Mutating a nanobody against a DUF1499 protein

The target is a DUF1499 domain-containing protein from Alphaproteobacteria.

Target sequence: MTDFLDFQTLKRPPKPNTALIAPEGFTPLEAPDAAPPVLPFPPAETFARLISLIESRRDWKLVAADGATGRLRFIAVTKLLRFKDDIDVTILPVDGAPGHSTFAAYSRSRVGYSDLGTNRKRLDGLSAALSLP

Starting nanobody, numbered sequentially along its chain: EVQLLESGGGLVQPGGSLRLSCAASGFILSDHAVYWVRQAPGKGPEWVSTISKSLDSTYYADSVKGRFTISRDNSKNTLYLQMNSLRAEDTAVYYCAKPPDTDGIDFVVYRGQGTLVTVSS

The predicted pose of the binder on its target:
């Protein structure tokens, strides 16, 4: 049984090798780097779109997914040195808007001090891709 | 060339069943998450179901959950949608689809010409 990231208790290391996108109040112990967009699909559809996105890339590997809770984890492997970053995403409903969704995502490096912006760039790209019709 | 060919549609009474097929060529079906989308007359496309490649798990829109089953036969490079307990609101053209082969984050999809399912008394 894979333990998914608990965003409510998340604490980030004091290293510049993580990125966090989350709605206000969803990560009470950490300030997110950016707010997520509101996506034009219901949570179940956004979740399936994210699965398709992850599995369309050779450098990303889906590790665990639970559609009932909207949670998943994948690994991204860097091209040159084959470093691994872990990404946890929770797809969330938007209150009062059942045809919409949003998310929280945490991307972090397993090794090294600095990721040179890699984790943030990844989350920004993910956010943009999920916003496309 | 990537090609997807849907078949198995037809006219069926409410409560009936149909099994749709999607023959894939130009790519290996089991290397991708693949899915079904439908479009009812005068409406926009509606996601129906997805099957993942790596976890072999299935996902369904709320409107079809419990009635439809997505599956694939990798030896035939074919995706299926078993549709049971059909209702008038299931009337649509059904398409199978796959995401693009890219290292980028794009949602350009390949799909076939579709197969019509009509649920009517």
């Amino acid at each position: 049984m894979t333990d998914f990231l608990d965003f409510q208790t998340l604490k980030r290391p004091p290293k510049p090798n993580t990125a966090l996108i989350a709605p206000e109040g969803f990560t009470p112990l950490e300030a997110p780097d950016a707010a997520p967009p509101v996506l034009p699909f219901p949570p179940a559809e956004t979740f399936a779109r994210l699965i398709s996105l992850i599995e369309s890339r050779r450098d990303w590997k889906l590790v665990a997914a639970d559609g009932a809770t909207g949670r998943l984890r994948f690994i991204a492997v860097t091209k040159l040195l084959r470093f691994k970053d872990d990404i946890d995403v929770t797809i969330l409903p938007v209150d009062g808007a059942p045809g919409h969704s949003t998310f929280a995502a945490y991307s972090r490096s397993r090794v090294g001090y600095s990721d040179l912006g890699t984790n943030r760039k990844r989350l920004d790209g993910l956010s943009a891709a999920l916003s496309l019709p | 060339e990537v090609q997807l060919l849907e078949s198995g549609g037809g006219l069926v009474q409410p409560g009936g069943s149909l099994r749709l097929s999607c023959a894939a060529s130009g790519f290996i079906l089991s290397d991708h998450a693949v899915y079904w989308v439908r479009q009812a007359p005068g409406k926009g496309p509606e996601w129906v179901s997805t099957i993942s490649k790596s976890l072999d798990s299935t996902y369904y829109a709320d409107s079809v959950k419990g009635r439809f089953t997505i599956s694939r036969d990798n030896s035939k490079n074919t995706l299926y949608l078993q549709m049971n307990s059909l209702r008038a609101e299931d009337t649509a053209v059904y398409y199978c689809a796959k995401p693009p082969d890219t290292d980028g984050i794009d949602f350009v999809v390949y799909r076939g010409q579709g197969t019509l399912v009509t649920v009517s008394s």

All structures and binding effects here are computed predictions, not laboratory measurements.

The first mutant, I105F in CDR3, leaves predicted binding about the same. The binder's Ile105 rests against the target's Leu53, Gly125 and Ala129, and phenylalanine keeps those contacts while also reaching Trp60. Either hydrophobic side chain seems to suit this patch. The starting design remains the parent sequence, the best so far, on which the next mutant is built.

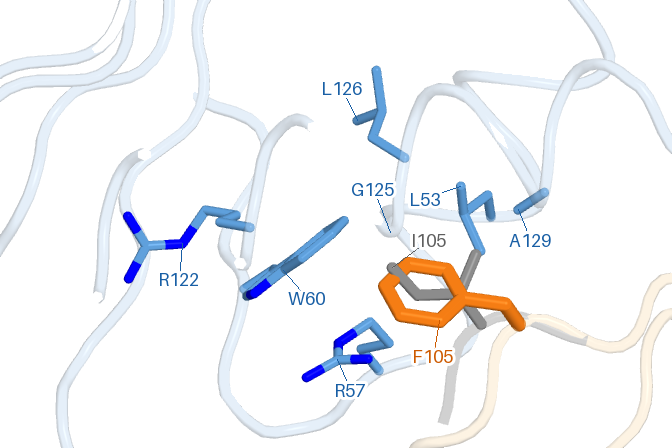
I105F near target Leu53, Trp60, Gly125 and Ala129, with the old side chain gray, the new one orange and target residues blue. Dashes in these pictures mark polar contacts in a single prediction; the text goes by what most predictions agree on, which may be fewer bonds.

Combining L29I, G104S, I105P and F107G also makes little difference to the score, and the parent sequence stays. Binder positions 29 and 104 have little or no contact to lose, but Pro105 leaves the hydrophobic patch, and Gly107 gives up the phenylalanine's packing against target Arg49 and Leu53. This stretch of CDR3 may contribute less than its contacts suggest.

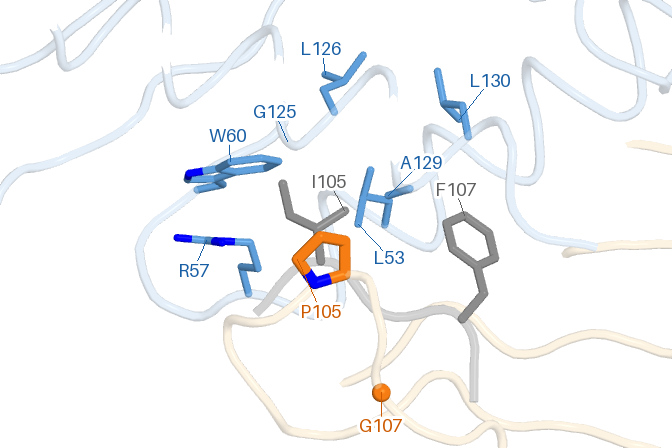
I105P and F107G beside target Leu53, Trp60, Gly125 and Ala129.

K53Y, S54K, Y59I and I105Y together are predicted to weaken binding greatly and are dropped. In the parent's CDR2, Lys53 and Ser54 hydrogen-bond to target Glu55, while Tyr59 lies against target Phe47 and Gly67. The mutant cannot be placed reliably, so its contacts are unknown. Given the tolerance at binder position 105, the CDR2 changes are the likelier cause.

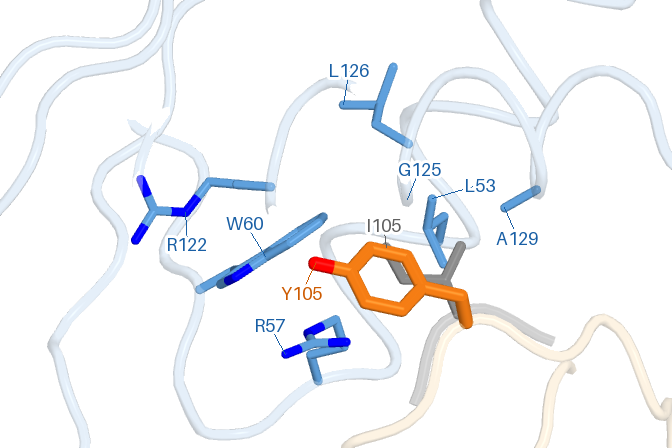
I105Y with target Leu53, Trp60, Gly125 and Ala129.

With S52N, K53S, L55D and G104E, the modelled interface deteriorates sharply, and the parent is kept. No dependable binding geometry emerges. The binder's Leu55 normally sits on target Leu62, Ala64 and Ala65, a nonpolar strand surface where burying aspartate would probably be costly. The changes at binder positions 52 and 53, beside target Glu55, could also contribute.

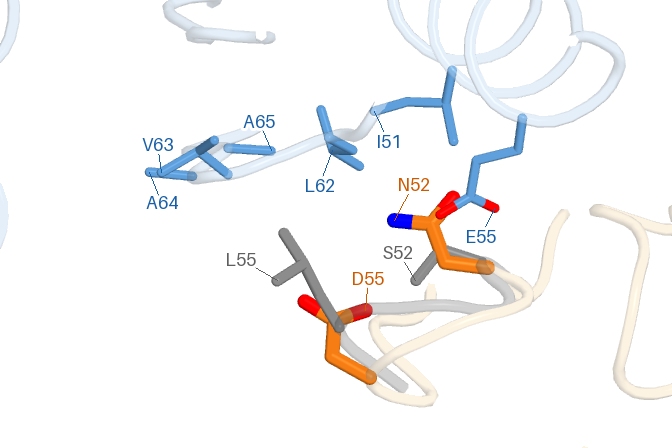
L55D and S52N, overlaid on the parent's pose, near target Ile51, Glu55 and Leu62 through Ala65.

The pair K53G and F107G is predicted to strengthen binding. Gly53 loses the lysine's packing on target Glu55 and a hydrogen bond to that residue's backbone, but still bonds to it through its own backbone. The binder's Ala33 gains a backbone hydrogen bond to Glu55 too. Meanwhile, position 107 lets go of target Arg49 and Leu53, and Ile105 slips off target Ala129. Glycine may let the loops settle better around the glutamate, though this mutant cannot separate the two mutations. Both enter the parent sequence.

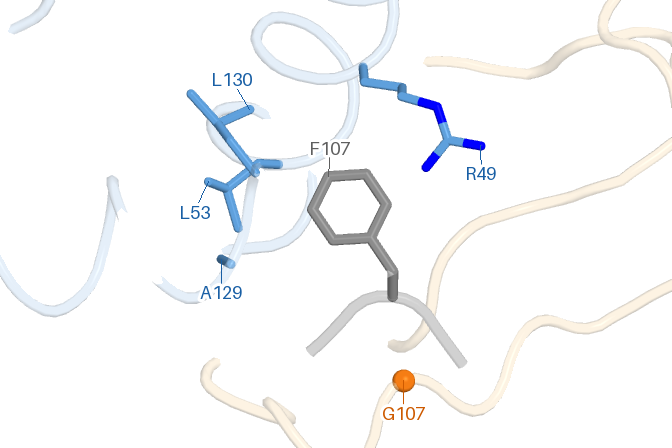
F107G beside target Arg49, Leu53, Ala129 and Leu130.

A33T, T50V, S52A and L55F are expected to hurt badly as a group and are not kept. In the parent, Ala33 fits against target Ile51, Ser52 and Glu55, and Thr50 against Ala48 on the same target helix. Extra bulk at binder position 33 or 55 could spoil a close fit, but without a trustworthy mutant structure that remains a guess.

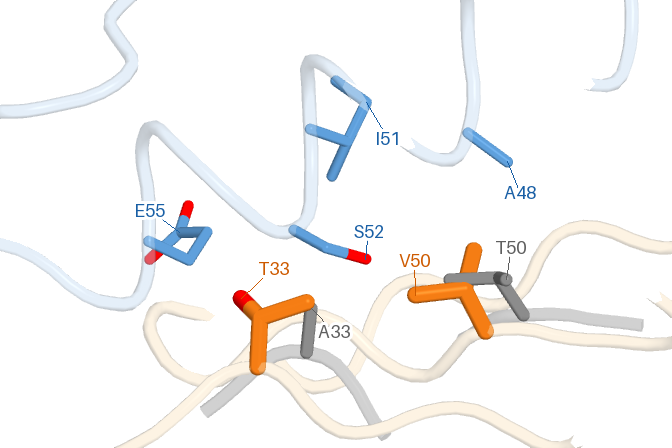
A33T and T50V with target Ala48, Ile51, Ser52 and Glu55.

The mutant carrying D31E and S52E is far inferior by the score, so the parent stands. The binder's Asp31 and Ser52 only graze target Glu55, and the mutant has no convincing placement. Repulsion is plausible, since one mutation lengthens an acidic side chain and the other adds a new one near the target's carboxylate.

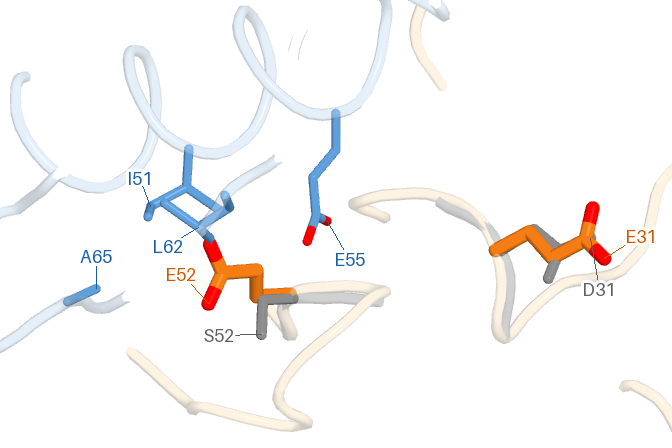
S52E and D31E, overlaid on the parent's pose, near target Ile51, Glu55, Leu62 and Ala65.

S54K with D103E is predicted to destabilize the complex, and neither is retained. Glu103 behaves like the aspartate it replaces, forming a salt bridge with target Arg57 while lying near the like-charged Asp59. Lys54 keeps its backbone hydrogen bond to target Glu55 but trades the serine's side-chain bond for packing. Although the binder's Ser52 gains a bond to Glu55, the result suggests that a well-placed hydroxyl at position 54 is worth more than a complementary charge.

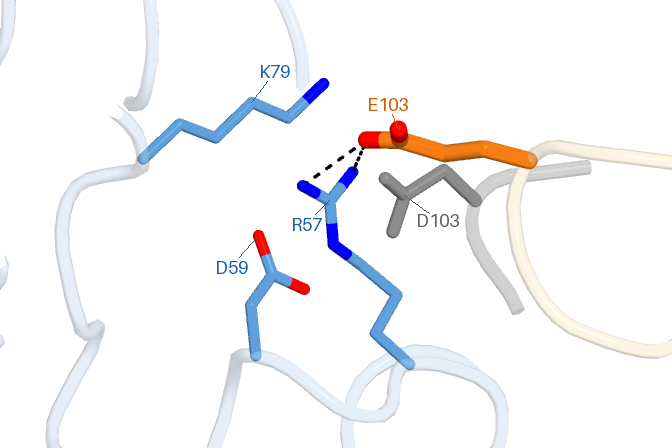
D103E with target Arg57, Asp59 and Lys79.

Introducing S52T and Y59N greatly weakens predicted binding, and the parent carries on. The mutant's position on the target is uncertain. Asparagine probably cannot replace the broad ring of Tyr59 against target Phe47, Ile51 and Gly67, and threonine's extra methyl group may crowd the space beside target Ile51 and Glu55.

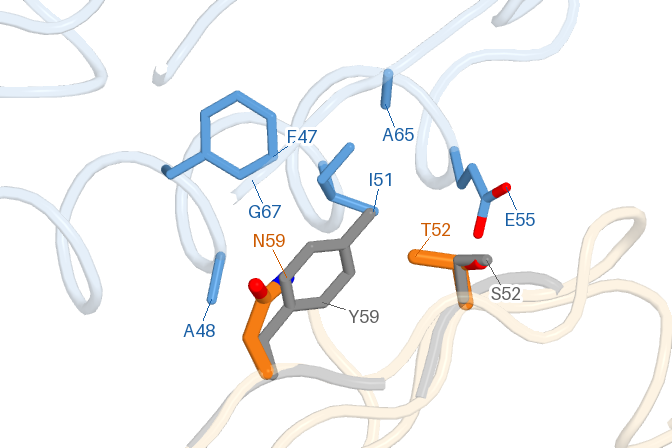
Y59N and S52T, overlaid on the parent's pose, near target Phe47, Ile51, Glu55 and Gly67.

With P99Y in CDR3, the modelled interface improves. Pro99 touches the target's Ser52, whereas tyrosine covers both that residue and the neighbouring Leu53. The larger ring probably helps by burying more of the helix surface, although removing proline may also relax the loop. Tyr99 joins the parent sequence.

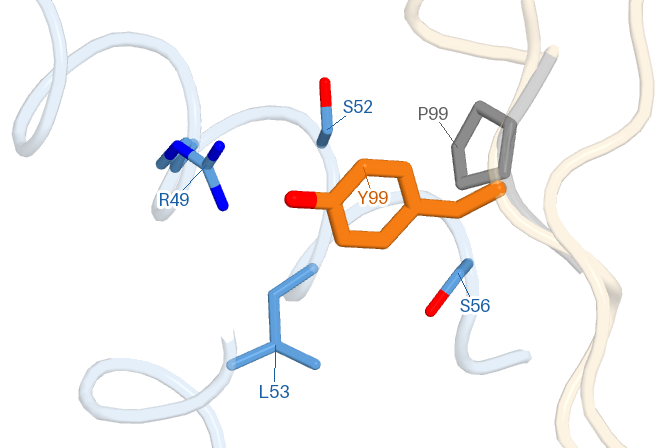
P99Y beside target Arg49, Ser52, Leu53 and Ser56.

D106F is expected neither to help nor to hurt much. Asp106 has no lasting contact with the target, while phenylalanine reaches target Leu53 and Ala129. As with I105F, more hydrophobic contact in this area brings no clear benefit, and the contacts do not say why. The parent keeps Asp106.

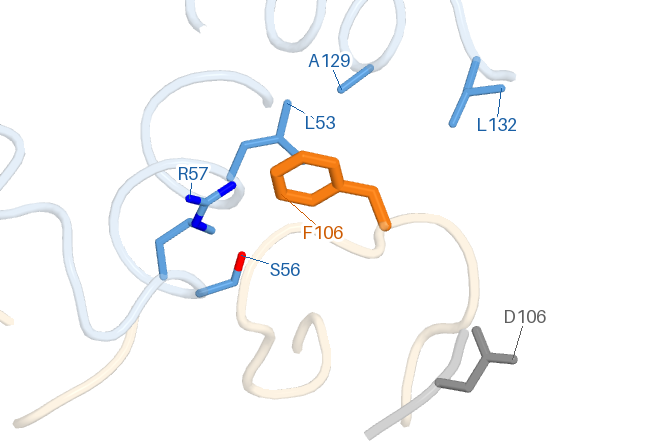
D106F, with the parent overlaid on the new pose, near target Leu53, Ala129 and Leu132.

On its own, A33Y is predicted to destabilize the complex severely. Ala33, in CDR1, nestles against target Ile51, Ser52 and Glu55, with its backbone bonded to the glutamate. The tyrosine mutant yields no reliable arrangement, most likely because a ring cannot fit where a methyl group sits. Alanine stays.

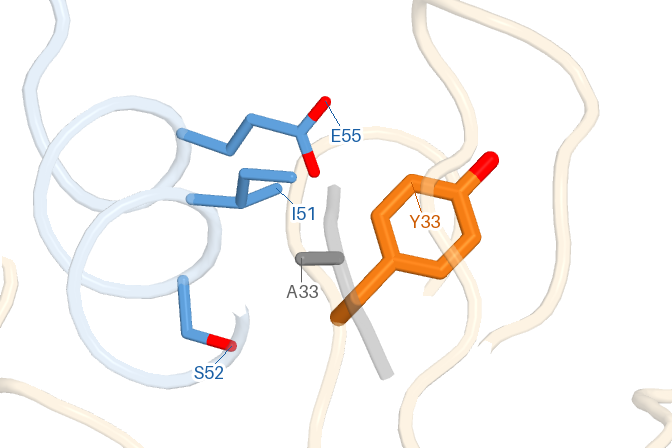
A33Y with target Ile51, Ser52 and Glu55.

The combination of V34T, T58S, D101S and I105P is superior by the score. Binder positions 34 and 58 make no persistent target contact before or after, and position 101 still only brushes target Ser56. Ile105 has by now lost its steady contacts, and proline restores one with target Ala129. Elsewhere, the binder's His32 gains a hydrogen bond to the backbone of target Glu55, and the binder's Ser52 also bonds to that glutamate. The benefit may come from subtle loop adjustments, with no single mutation clearly responsible. All four pass into the parent sequence.

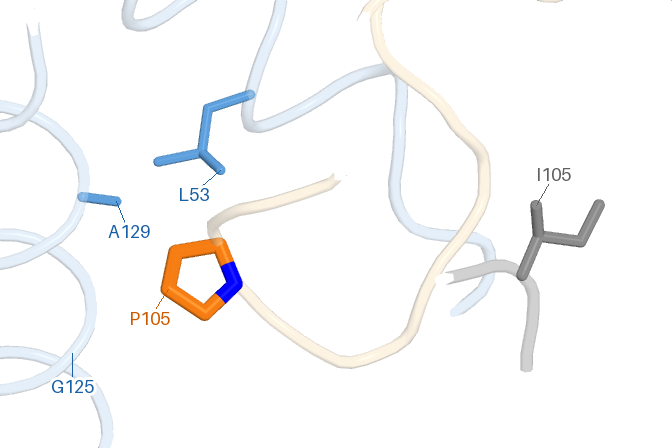
I105P, with the parent overlaid on the new pose, near target Leu53, Gly125 and Ala129.

When S52D and L55Y are made together, the modelled interface deteriorates drastically, and both are discarded. There is no credible mutant complex to inspect. However, aspartate would put a negative charge where the binder's Ser52 bonds to target Glu55, and tyrosine may be too large for the spot Leu55 occupies on target Leu62, Val63, Ala64 and Ala65.

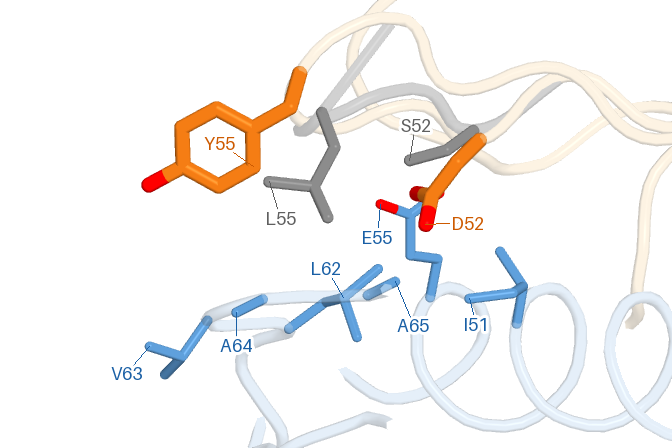
L55Y and S52D, overlaid on the parent's pose, near target Ile51, Glu55 and Leu62 through Ala65.

G53K, which restores the original lysine, is predicted to weaken binding greatly. Lys53 keeps the backbone bond to target Glu55 and adds packing, but CDR1 pays for it: His32 and Ala33 lose their hydrogen bonds to Glu55, and Ala33 loses contact with target Ile51. This isolates the value of glycine, which seems to let CDR1 approach the helix. The parent retains Gly53.

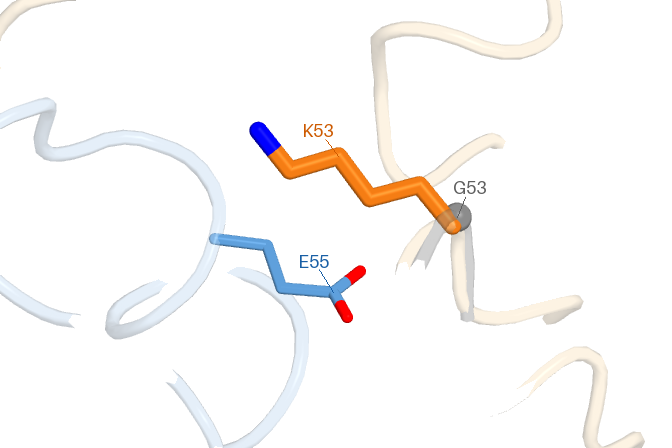
G53K beside target Glu55.

D103G leaves the predicted stability of the complex essentially unchanged. At this stage Asp103 makes only a backbone hydrogen bond to target Arg57, while glycine merely skims target Ser56. That bond appears dispensable, but removing it gains nothing, so the parent is unchanged.

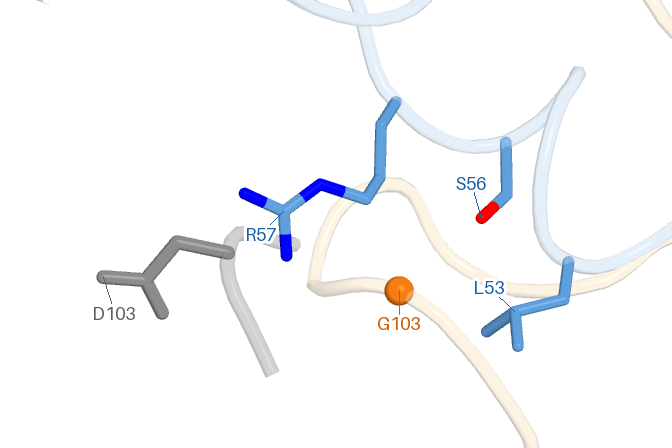
D103G, with the parent overlaid on the new pose, near target Leu53, Ser56 and Arg57.

The best design overall carries V34T, K53G, T58S, P99Y, D101S, I105P and F107G. It is far superior to the start by the score, and its interface is predicted with confidence.

Final sequence: EVQLLESGGGLVQPGGSLRLSCAASGFILSDHATYWVRQAPGKGPEWVSTISGSLDSSYYADSVKGRFTISRDNSKNTLYLQMNSLRAEDTAVYYCAKYPSTDGPDGVVYRGQGTLVTVSS

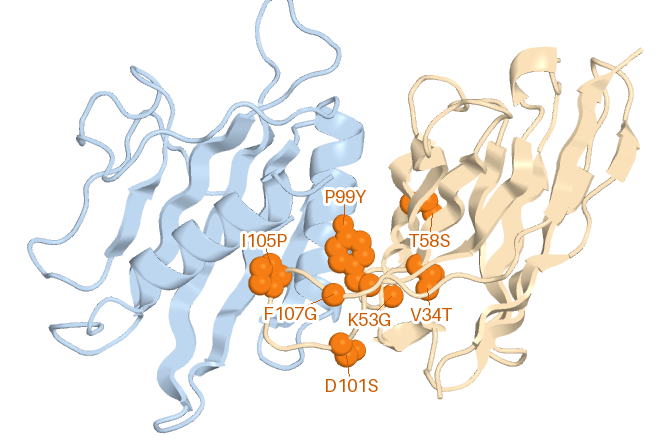
The final complex, with the target pale blue, the binder pale orange and side chains that differ from the start as orange spheres.

The predictions favor a binder that surrounds target Glu55 with hydrogen bonds, here from His32, Ala33, Ser52, Gly53 and Ser54. Small residues suit this site: alanine at 33, glycine at 53 and serines at 52 and 54. Around it, they favor nonpolar packing, with binder Leu55 on the target strand from Leu62 to Ala65, Tyr59 on target Phe47 and Gly67, and Tyr99 on target Ser52 and Leu53. The binder's Trp47, never mutated, and Thr50 cover the target helix around Ala48.

They disfavor bulk at binder positions 33 and 53, and probably added acids near target Glu55 or lysine in place of Ser54. Every mutant that replaces the binder's Ser52, Leu55 or Tyr59 fares much worse, though always alongside other mutations. CDR3 positions 103 to 107 are more forgiving, and adding aromatic contact at 105 or 106 brings no clear predicted gain.